# A nanobody against a bacterial SnoaL-like protein

The most distinctive residue of this site is a glutamate, set in a loop between an isoleucine and two prolines, with a largely hydrophobic patch of helix and strand beside it. It belongs to our target, a bacterial SnoaL-like domain-containing protein. The binder is a 126-residue nanobody. All structures and effects on binding here are computational predictions, not measurements.

Target sequence: MTTLEQHEADEAAIRQHVDGIIASLRTKDLEAMRRLYAPDVVSFDIEPPLQHVGIEAKLANWARVFEIFQQVDYEVRDLTLAVDDHVAFGHGFGRLSGTLADGATTPGMWVRATYGFRKVDGGWVIAHDQVSVPFDVRTGRGVADLEP

Starting nanobody: EVQLVESGGGLVQAGGSLRLFCAASGFNFKYYIMAWLRQAPGKRREWVADISILGTTAYADSVKDRFTISRDNAKNTVSLQMNSLKPEDTAIYFCARLKKHRMFFFGIKEEDYAYWGQGTQVTVSS

Co-folded model of the target and the binder:
């Protein structure tokens, strides 16, 4: 298999991995989510703490969200990947929203997303992710109303 | 009808403590980010602390490590424990609610806190 053919296959697998994130959030499936990440993943979330180290910390954070929301929706736009034989990285925009038990919804919020992937035993896992909004240093506030 | 009623203010000596309470009614309290704001004489209203629907808290630098915001969704209350009070903490303190539902408090502007109570006076003497 050529390097180009391997790169195309790996890119397709990584894009399906990202689709798995979206599906696991929509279905609130923590075990499906666990399989997408390295056990030692490091995540930088939009809110404190400074980081989540390890998949169990990341899942605990999502379990807390799922206790409040009946439905979480997430979409990914403009996902751009750079793929090598054993590592990859990517960036794009995520739109996060939630539906509360009484049917009320949060407005969609666009975040910038960055992903680091590692190939392990022929499969890809997320080894690092970060989501953010721009921080306006003059006001001391995040800017959460931008759109791609 | 959204109602927010603050209580617990008073006169206290510097270094002392107070606990403020806010009773909320007329809306589904647990689904809204809540805050404490304050206004000192001759100054604009400033943000003190917020608490998200997930219980995440944030504080203004001037009160960090001295004040603690908390919420009780069963009683529809927001509290502000204020320790190590200073004369510059003298102000009318307002309990506030966001206009819209939010999952996170990032990106919230002061204008988004559209509902306030009448306030409770805190006076810190030297």
């Amino acid at each position: 298999m050529t390097t180009l053919e391997q790169h195309e296959a790996d890119e397709a697998a990584i894009r399906q991995h990202v689709d798995g994130i979206i599906a696991s959030l929509r279905t609130k499936d923590l075990e499906a989510m666990r399989r997408l990440y390295a056990p030692d993943v490091v995540s930088f979330d939009i809110e404190p703490p400074l980081q989540h180290v390890g998949i169990e910390a990341k899942l605990a954070n999502w379990a807390r969200v799922f206790e409040i929301f009946q439905q979480v929706d997430y979409e990914v736009r403009d996902l751009t990947l750079a793929v090598d034989d054993h590592v990859a990285f990517g960036h794009g925009f995520g739109r996060l929203s939630g539906t509360l038990a009484d049917g009320a919804t949060t407005p969609g919020m666009w975040v910038r997303a960055t992903y680091g992937f590692r190939k392990v035993d022929g499969g890809w896992v997320i080894a690092h992710d970060q989501v953010s909004v721009p921080f306006d240093v003059r006001t001391g506030r995040g800017v959460a109303d931008l759109e791609p | 009808e959204v109602q927010l009623v603050e209580s617990g203010g008073g006169l206290v000596q510097a270094g002392g403590s107070l606990r403020l309470f806010c009773a909320a009614s007329g809306f589904n309290f647990k689904y809204y980010i809540m805050a404490w704001l304050r206004q000192a004489p001759g100054k604009r209203r400033e943000w003190v602390a917020d608490i998200s629907i997930l219980g995440t808290t944030a504080y203004a630098d001037s009160v960090k490590d001295r004040f603690t915001i908390s919420r009780d969704n069963a009683k529809n209350t927001v509290s502000l424990q204020m320790n190590s009070l200073k004369p510059e903490d003298t102000a009318i303190y307002f309990c506030a609610r966001l206009k819209k539902h939010r999952m996170f408090f990032f990106g919230i502007k002061e204008e988004d806190y559209a509902y306030w109570g009448q306030g409770t006076q805190v006076t810190v003497s030297s």

Numbering runs sequentially along each chain, without an antibody scheme. At the start, the binder's CDR1 lies against target Leu100 and Asp102, while CDR2 meets the helix bearing Val65, Ile68 and Phe69. CDR3 covers target Leu96 and Met109 and extends to the loop around Gly142. Both CDR2 and CDR3 reach that glutamate, Glu47. Each round edits the best design so far, which we call the parent.

## CDR3 across the strands and loops

Round 1, H101V with E110I: predicted binding holds steady versus the parent. Binder His101 rests against target Leu100, Ala104 and Thr106, whereas valine only grazes that area. Binder position 110 brushes target Arg141 with either side chain. Binder Phe106 picks up target Val133, which may offset the loss. The starting design remains the parent.

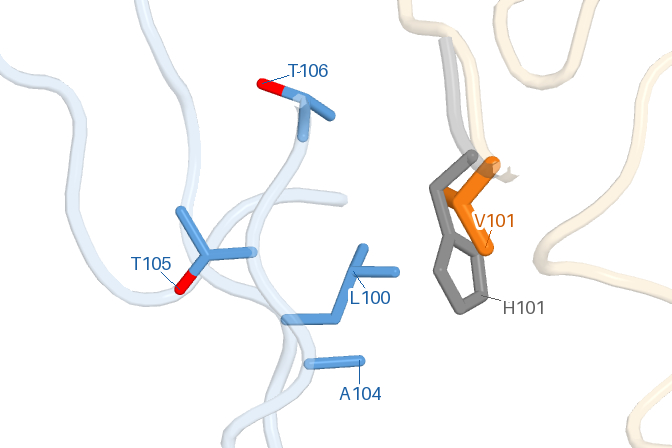
H101V, with the old side chain gray, the new one orange, and target Leu100, Ala104, Thr105 and Thr106 blue. The close-ups each come from a single predicted structure, whose polar contacts are dashed; the description keeps to bonds found in a majority of the models.

Once F106V is made in round 2, the modelled interaction is strengthened. The phenylalanine lies on target Ile46, Glu47 and Pro48; valine keeps Ile46 and meets Met109 and Gly142 instead, while binder Phe105 settles against Glu47. A smaller hydrophobic side chain may let this stretch of CDR3 seat more comfortably. F106V is carried forward.

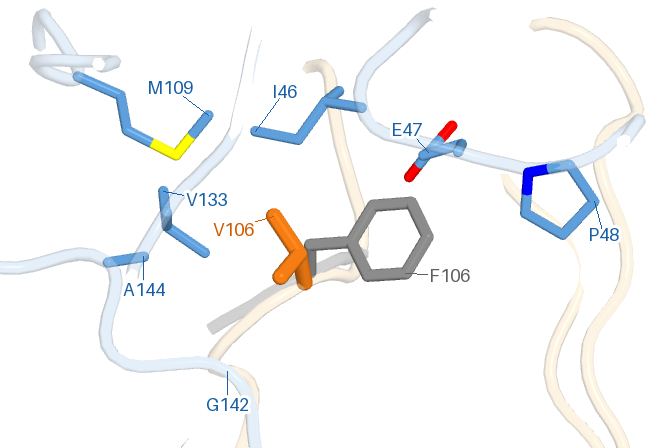
F106V among target Ile46, Glu47, Pro48, Met109 and Gly142.

With M103L in round 3, the binder is expected to bind less avidly. Binder Met103 spans target Phe69 on the helix and Leu96 on a strand, but leucine reaches only Phe69. Binder Ile53 also loses target Phe69, and binder Val106 loses Ile46. The shorter, branched side chain probably fits this space poorly, and methionine stays.

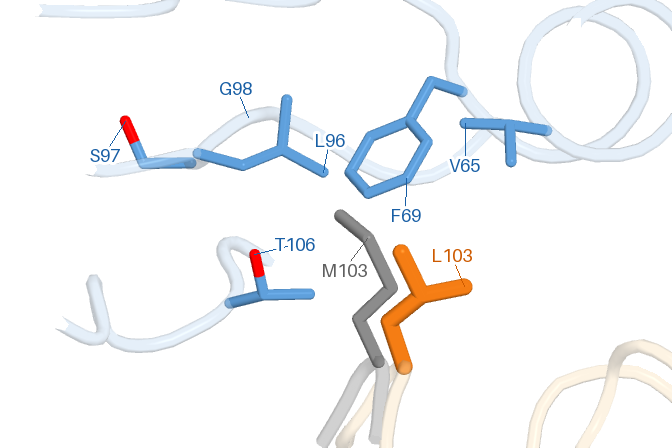
M103L beside target Phe69, Leu96 and Ser97.

## Around the target's Glu47 loop

For round 4's variant, T56K with F105H, the computed strength of binding grows. In CDR2, Thr56 sits against target Glu47 and Pro48. Lysine keeps the Glu47 contact and hydrogen-bonds to the Pro48 backbone, though its charge comes near the similarly positive target Arg64. Binder His105 gives up phenylalanine's packing and backbone hydrogen bond with Glu47, while binder Met103 gains target Ser97. The edits' contributions cannot be separated, and both enter the parent.

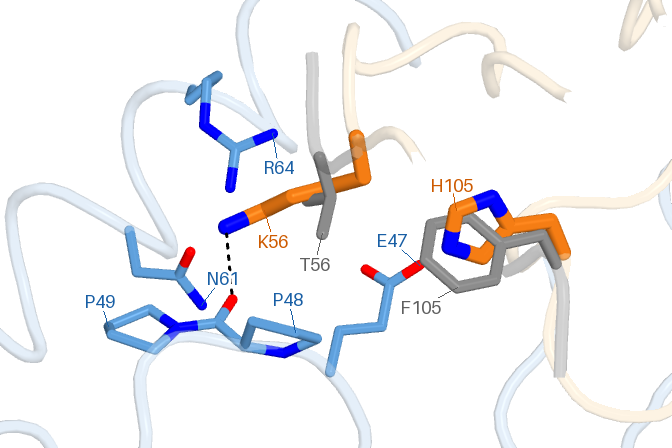
T56K and F105H with target Glu47, Pro48 and Arg64.

## The middle of CDR3

If the binder is given H101V alone, in round 5, it is predicted to bind worse. Histidine touches target Leu100 and Ala104, valine only Leu100. Binder Met103 also loses target Ser97, although binder Ile53 gains Ile68. Valine may cover this loop less well, a cost that E110I or the different parent could have masked in round 1. We keep histidine.

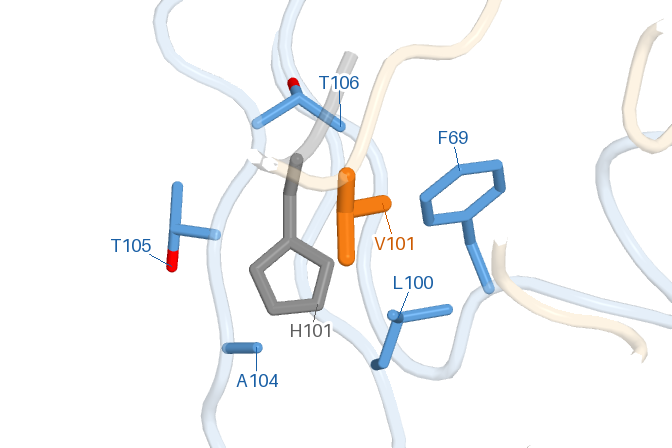
H101V near target Leu100, Ala104 and Thr106.

Round 6 builds M103Q from the parent, and it is the weaker binder in the prediction. Methionine contacts target Phe69, Leu96, Ser97 and Thr106, of which glutamine retains just Phe69. Glutamine is also long and flexible, so I suspect its polar amide is unwelcome on this greasy surface. The edit is dropped.

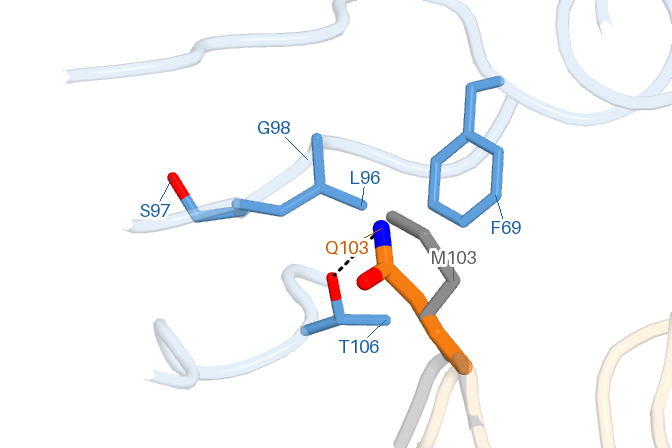
M103Q with target Phe69, Leu96, Ser97 and Thr106.

Round 7, R102K with F104H: computed binding stays about level with the parent's. Either basic residue at binder position 102 merely skims target Thr106. Binder His104 keeps phenylalanine's contacts with target Ile46, Glu47 and Met109 but loses Leu96, and binder Val106 gains Glu47. Another flat ring apparently does much of the same job. The parent is unchanged.

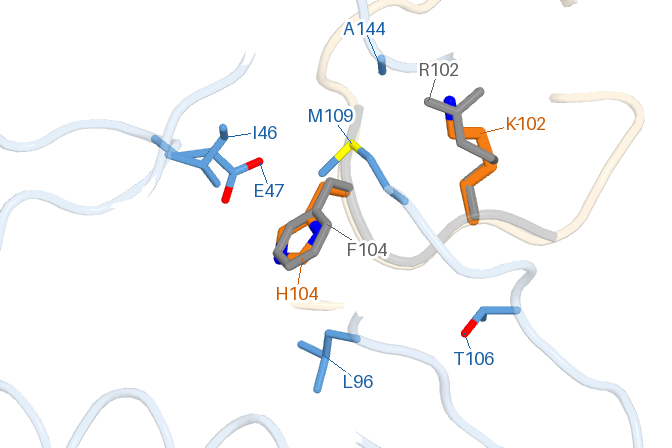
F104H and R102K with target Ile46, Glu47, Leu96, Thr106 and Met109.

Once H101P and G107N are made in round 8, the predicted interaction is severely undermined. Proline keeps target Leu100 and loses Ala104, and asparagine, like the glycine it replaces, only grazes the target's Gly142 loop. Binder Ile53 and Val106 even gain contacts, so packing hardly explains so large a fall. Adding a proline and removing a glycine both restrict the backbone, which may strain CDR3. Neither edit is kept.

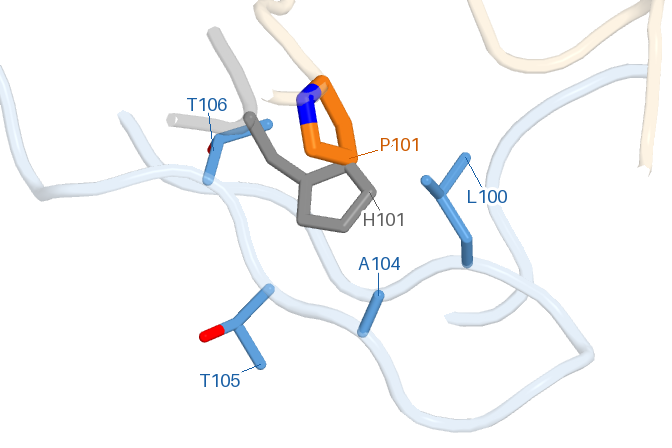
H101P beside target Leu100, Ala104 and Thr106.

With F104Q and I108R in round 9, the binder is expected to bind far less avidly. In the parent, Phe104 nestles among target Ile46, Glu47, Leu96 and Met109, and Ile108 lightly touches target Arg141. The variant cannot be placed reliably, so its contacts are unknown. Losing the ring could hurt, as could bringing two arginines together. Both edits are set aside.

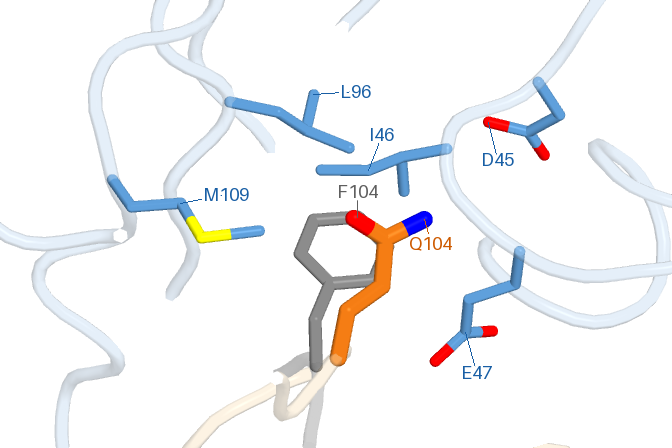
F104Q with target Ile46, Glu47, Leu96 and Met109.

For round 10's variant, H101F with V106Q, the modelled strength of binding shrinks sharply. The parent's His101 lies on target Leu100 and Ala104, and its Val106 on target Ile46 and Met109. Again no trustworthy arrangement emerges. An amide between hydrophobic residues is a plausible liability, but the larger ring at 101 may also matter. The parent stands.

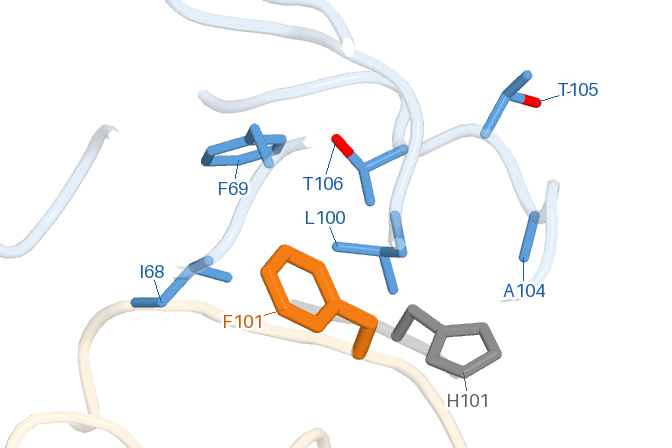
H101F near target Phe69, Leu100, Ala104 and Thr106.

## CDR1 and the flanks of CDR3

Given Y31I and I108K in round 11, the binder is predicted to bind much worse. Tyr31 in CDR1 lays its ring against target Leu100 and Asp102, while binder Ile108 sits at the fringe by target Arg141. The variant's placement is too uncertain to read contacts from. Lost aromatic surface and charge repulsion are both possible causes, and neither edit goes forward.

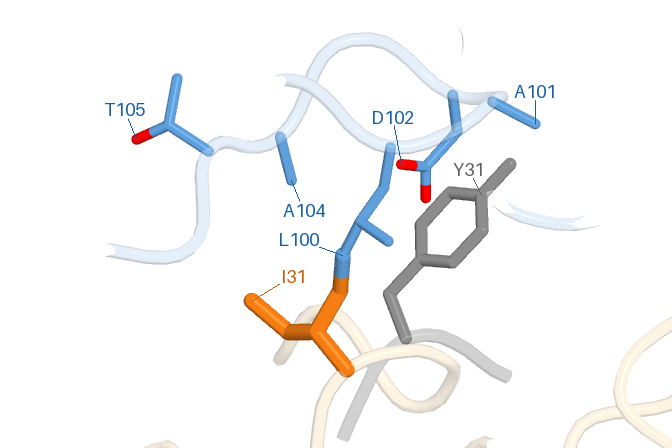
Y31I beside target Leu100, Ala101 and Asp102.

Round 12 builds K100E with H105L, and this variant is computed to be the stronger binder. Binder Lys100 has no consistent target partner, and glutamate only brushes target Pro107. Binder Leu105 makes the backbone hydrogen bond to target Glu47 that histidine lacks. Elsewhere, binder Ile53 gains target Ile68, and binder Asn28 loses its hydrogen bond to Asp102. A better-seated backbone or the altered charge could be responsible. The pair joins the parent.

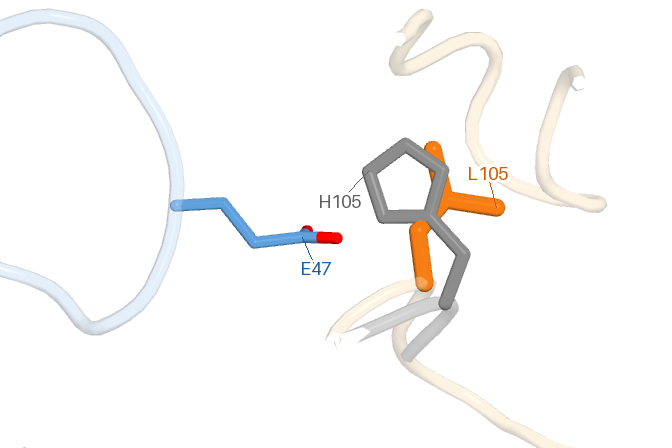
H105L next to target Glu47.

Round 13, K109S: predicted binding is essentially unchanged. Binder Lys109, which forms a salt bridge with target Asp145 in the starting design, scarcely reaches it in this parent. Serine grazes target Arg141, and binder Glu110 forms a salt bridge with that arginine. This edge seems tolerant of rearrangement, but the edit brings no clear gain and is not kept.

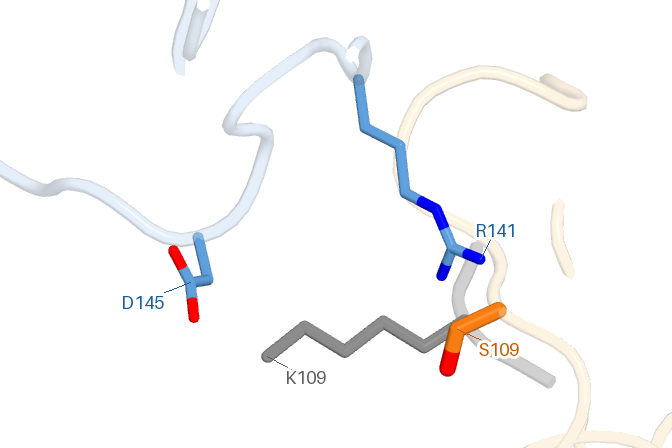
K109S with target Arg141 and Asp145.

## CDR3 between Phe69 and Glu47

Once M103L is made on the current parent, in round 14, the modelled interaction is weakened. Leucine holds target Phe69 but gives up Leu96 and Ser97, and binder Ile53 again comes off Phe69. Binder Asn28 regains its hydrogen bond to target Asp102, without making up the difference. As in round 3, reach toward the strand seems to matter, and Met103 stays.

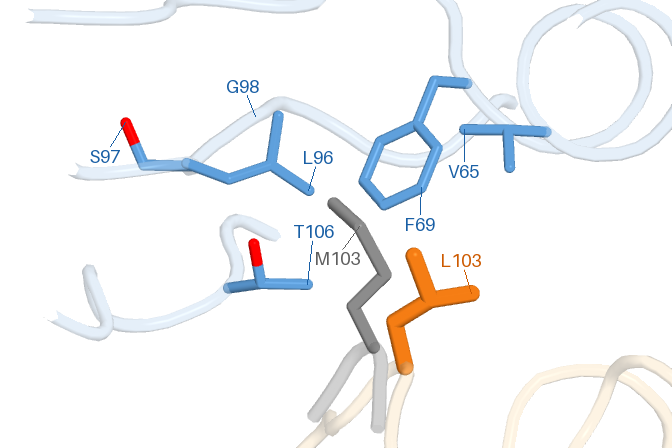
M103L among target Val65, Phe69, Leu96 and Ser97.

With M103F and L105N in round 15, the binder is expected to bind less tightly. Phenylalanine keeps methionine's partners and adds target Val65, Val72 and Gly98. However, asparagine lacks leucine's backbone hydrogen bond to target Glu47, and binder Val106 loses Ile46, although binder Ile108 gains a backbone hydrogen bond to Arg141. The bulky ring may displace its neighbours, or asparagine may be at fault. Both edits are dropped.

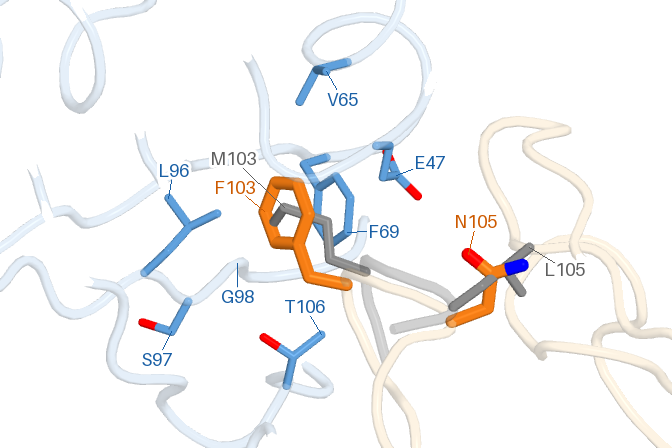
M103F and L105N with target Glu47, Val65, Phe69, Leu96 and Gly98.

For round 16's variant, L105Y with I108S, computed binding strength falls steeply. Tyrosine preserves the backbone hydrogen bond to target Glu47, and serine makes one to target Arg141, which isoleucine only skims. Binder Val106 trades packing against target Gly142 for a hydrogen bond between their backbones, and picks up Ala144. These contacts do not account for the loss. We stay with the parent.

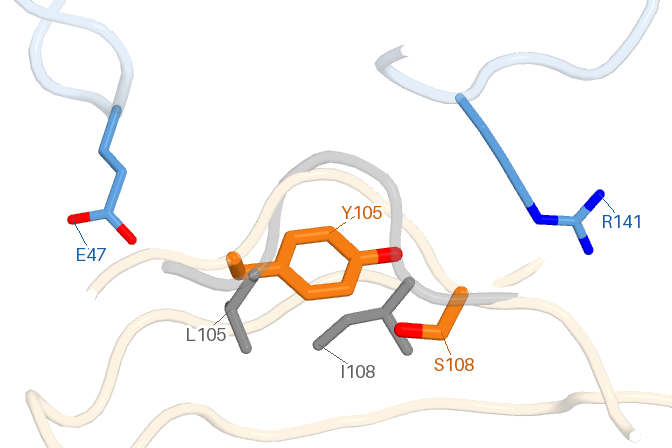
L105Y and I108S with target Glu47 and Arg141.

## CDR2 against the helix

If the binder is given N28Y and I53W, in round 17, it is predicted to bind far worse. Binder Tyr28 leans on target Asp102, which asparagine hardly reaches. Tryptophan keeps isoleucine's contacts with target Ile68 and Phe69, and binder Tyr31 gains Ile68, but binder Leu54 loses both Val65 and Ile68. The large indole may lever its neighbour off the helix, though N28Y could contribute to the fall. Neither is retained.

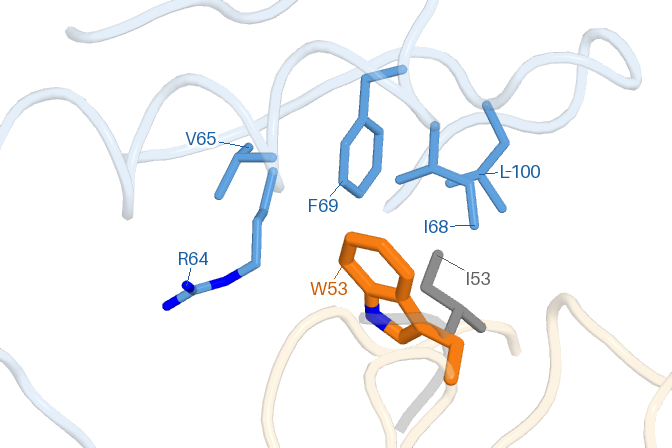
I53W against target Val65, Ile68 and Phe69.

Round 18 builds I53Y with F104Y, giving a weaker predicted binder. Binder Tyr53 still meets target Ile68 and Phe69, and binder Tyr104 still meets Ile46, Glu47, Leu96 and Met109. Binder Met103 gains target Thr106, while binder His101 loses Ala104. Such small shifts explain little; extra bulk or partly buried hydroxyls may be the cost. The parent is kept.

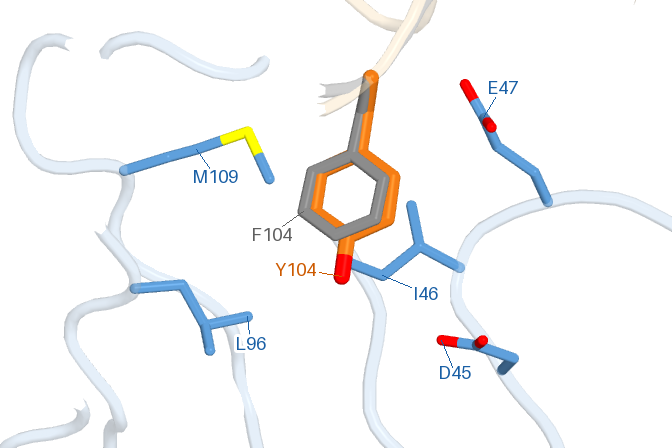
F104Y among target Ile46, Glu47, Leu96 and Met109.

## The interface as a whole

The best design is the round 12 variant, which differs from the start by T56K, K100E, F105L and F106V. It is predicted to bind far better than the starting nanobody, with moderate confidence in the modelled interface.

Final nanobody: EVQLVESGGGLVQAGGSLRLFCAASGFNFKYYIMAWLRQAPGKRREWVADISILGKTAYADSVKDRFTISRDNAKNTVSLQMNSLKPEDTAIYFCARLKEHRMFLVGIKEEDYAYWGQGTQVTVSS

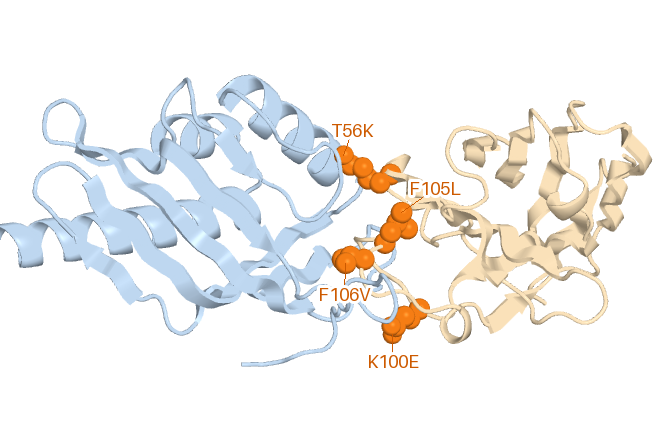
The final complex, with the target pale blue, the binder pale orange, and side chains that differ from the start as orange spheres.

The predictions favor a closely fitted hydrophobic centre in CDR3. At binder position 103, that means flexible, nonpolar methionine bridging target Phe69 and Leu96, in preference to leucine or glutamine. Position 104 appears to suit a flat ring over target Ile46 and Met109, either phenylalanine or, alongside R102K, histidine. At 106, compact valine is preferred to phenylalanine, the only gain traced to a single edit.

Around that centre, they favor binder Tyr31 and His101 on the target's Leu100 loop, and aliphatic Ile53 and Leu54 on its helix. The target's Glu47 loop is met by binder Lys56 and a backbone hydrogen bond from Leu105, each introduced with a partner edit.

The remaining cautions rest on paired edits and are less certain. The predictions disfavor variants with large aromatics at binder position 53, glutamine at 104 or 106, a positive charge at 108, or a more constrained CDR3 backbone. On this target, they favor side chains that fit while leaving their neighbours' contacts intact over those that simply touch more surface.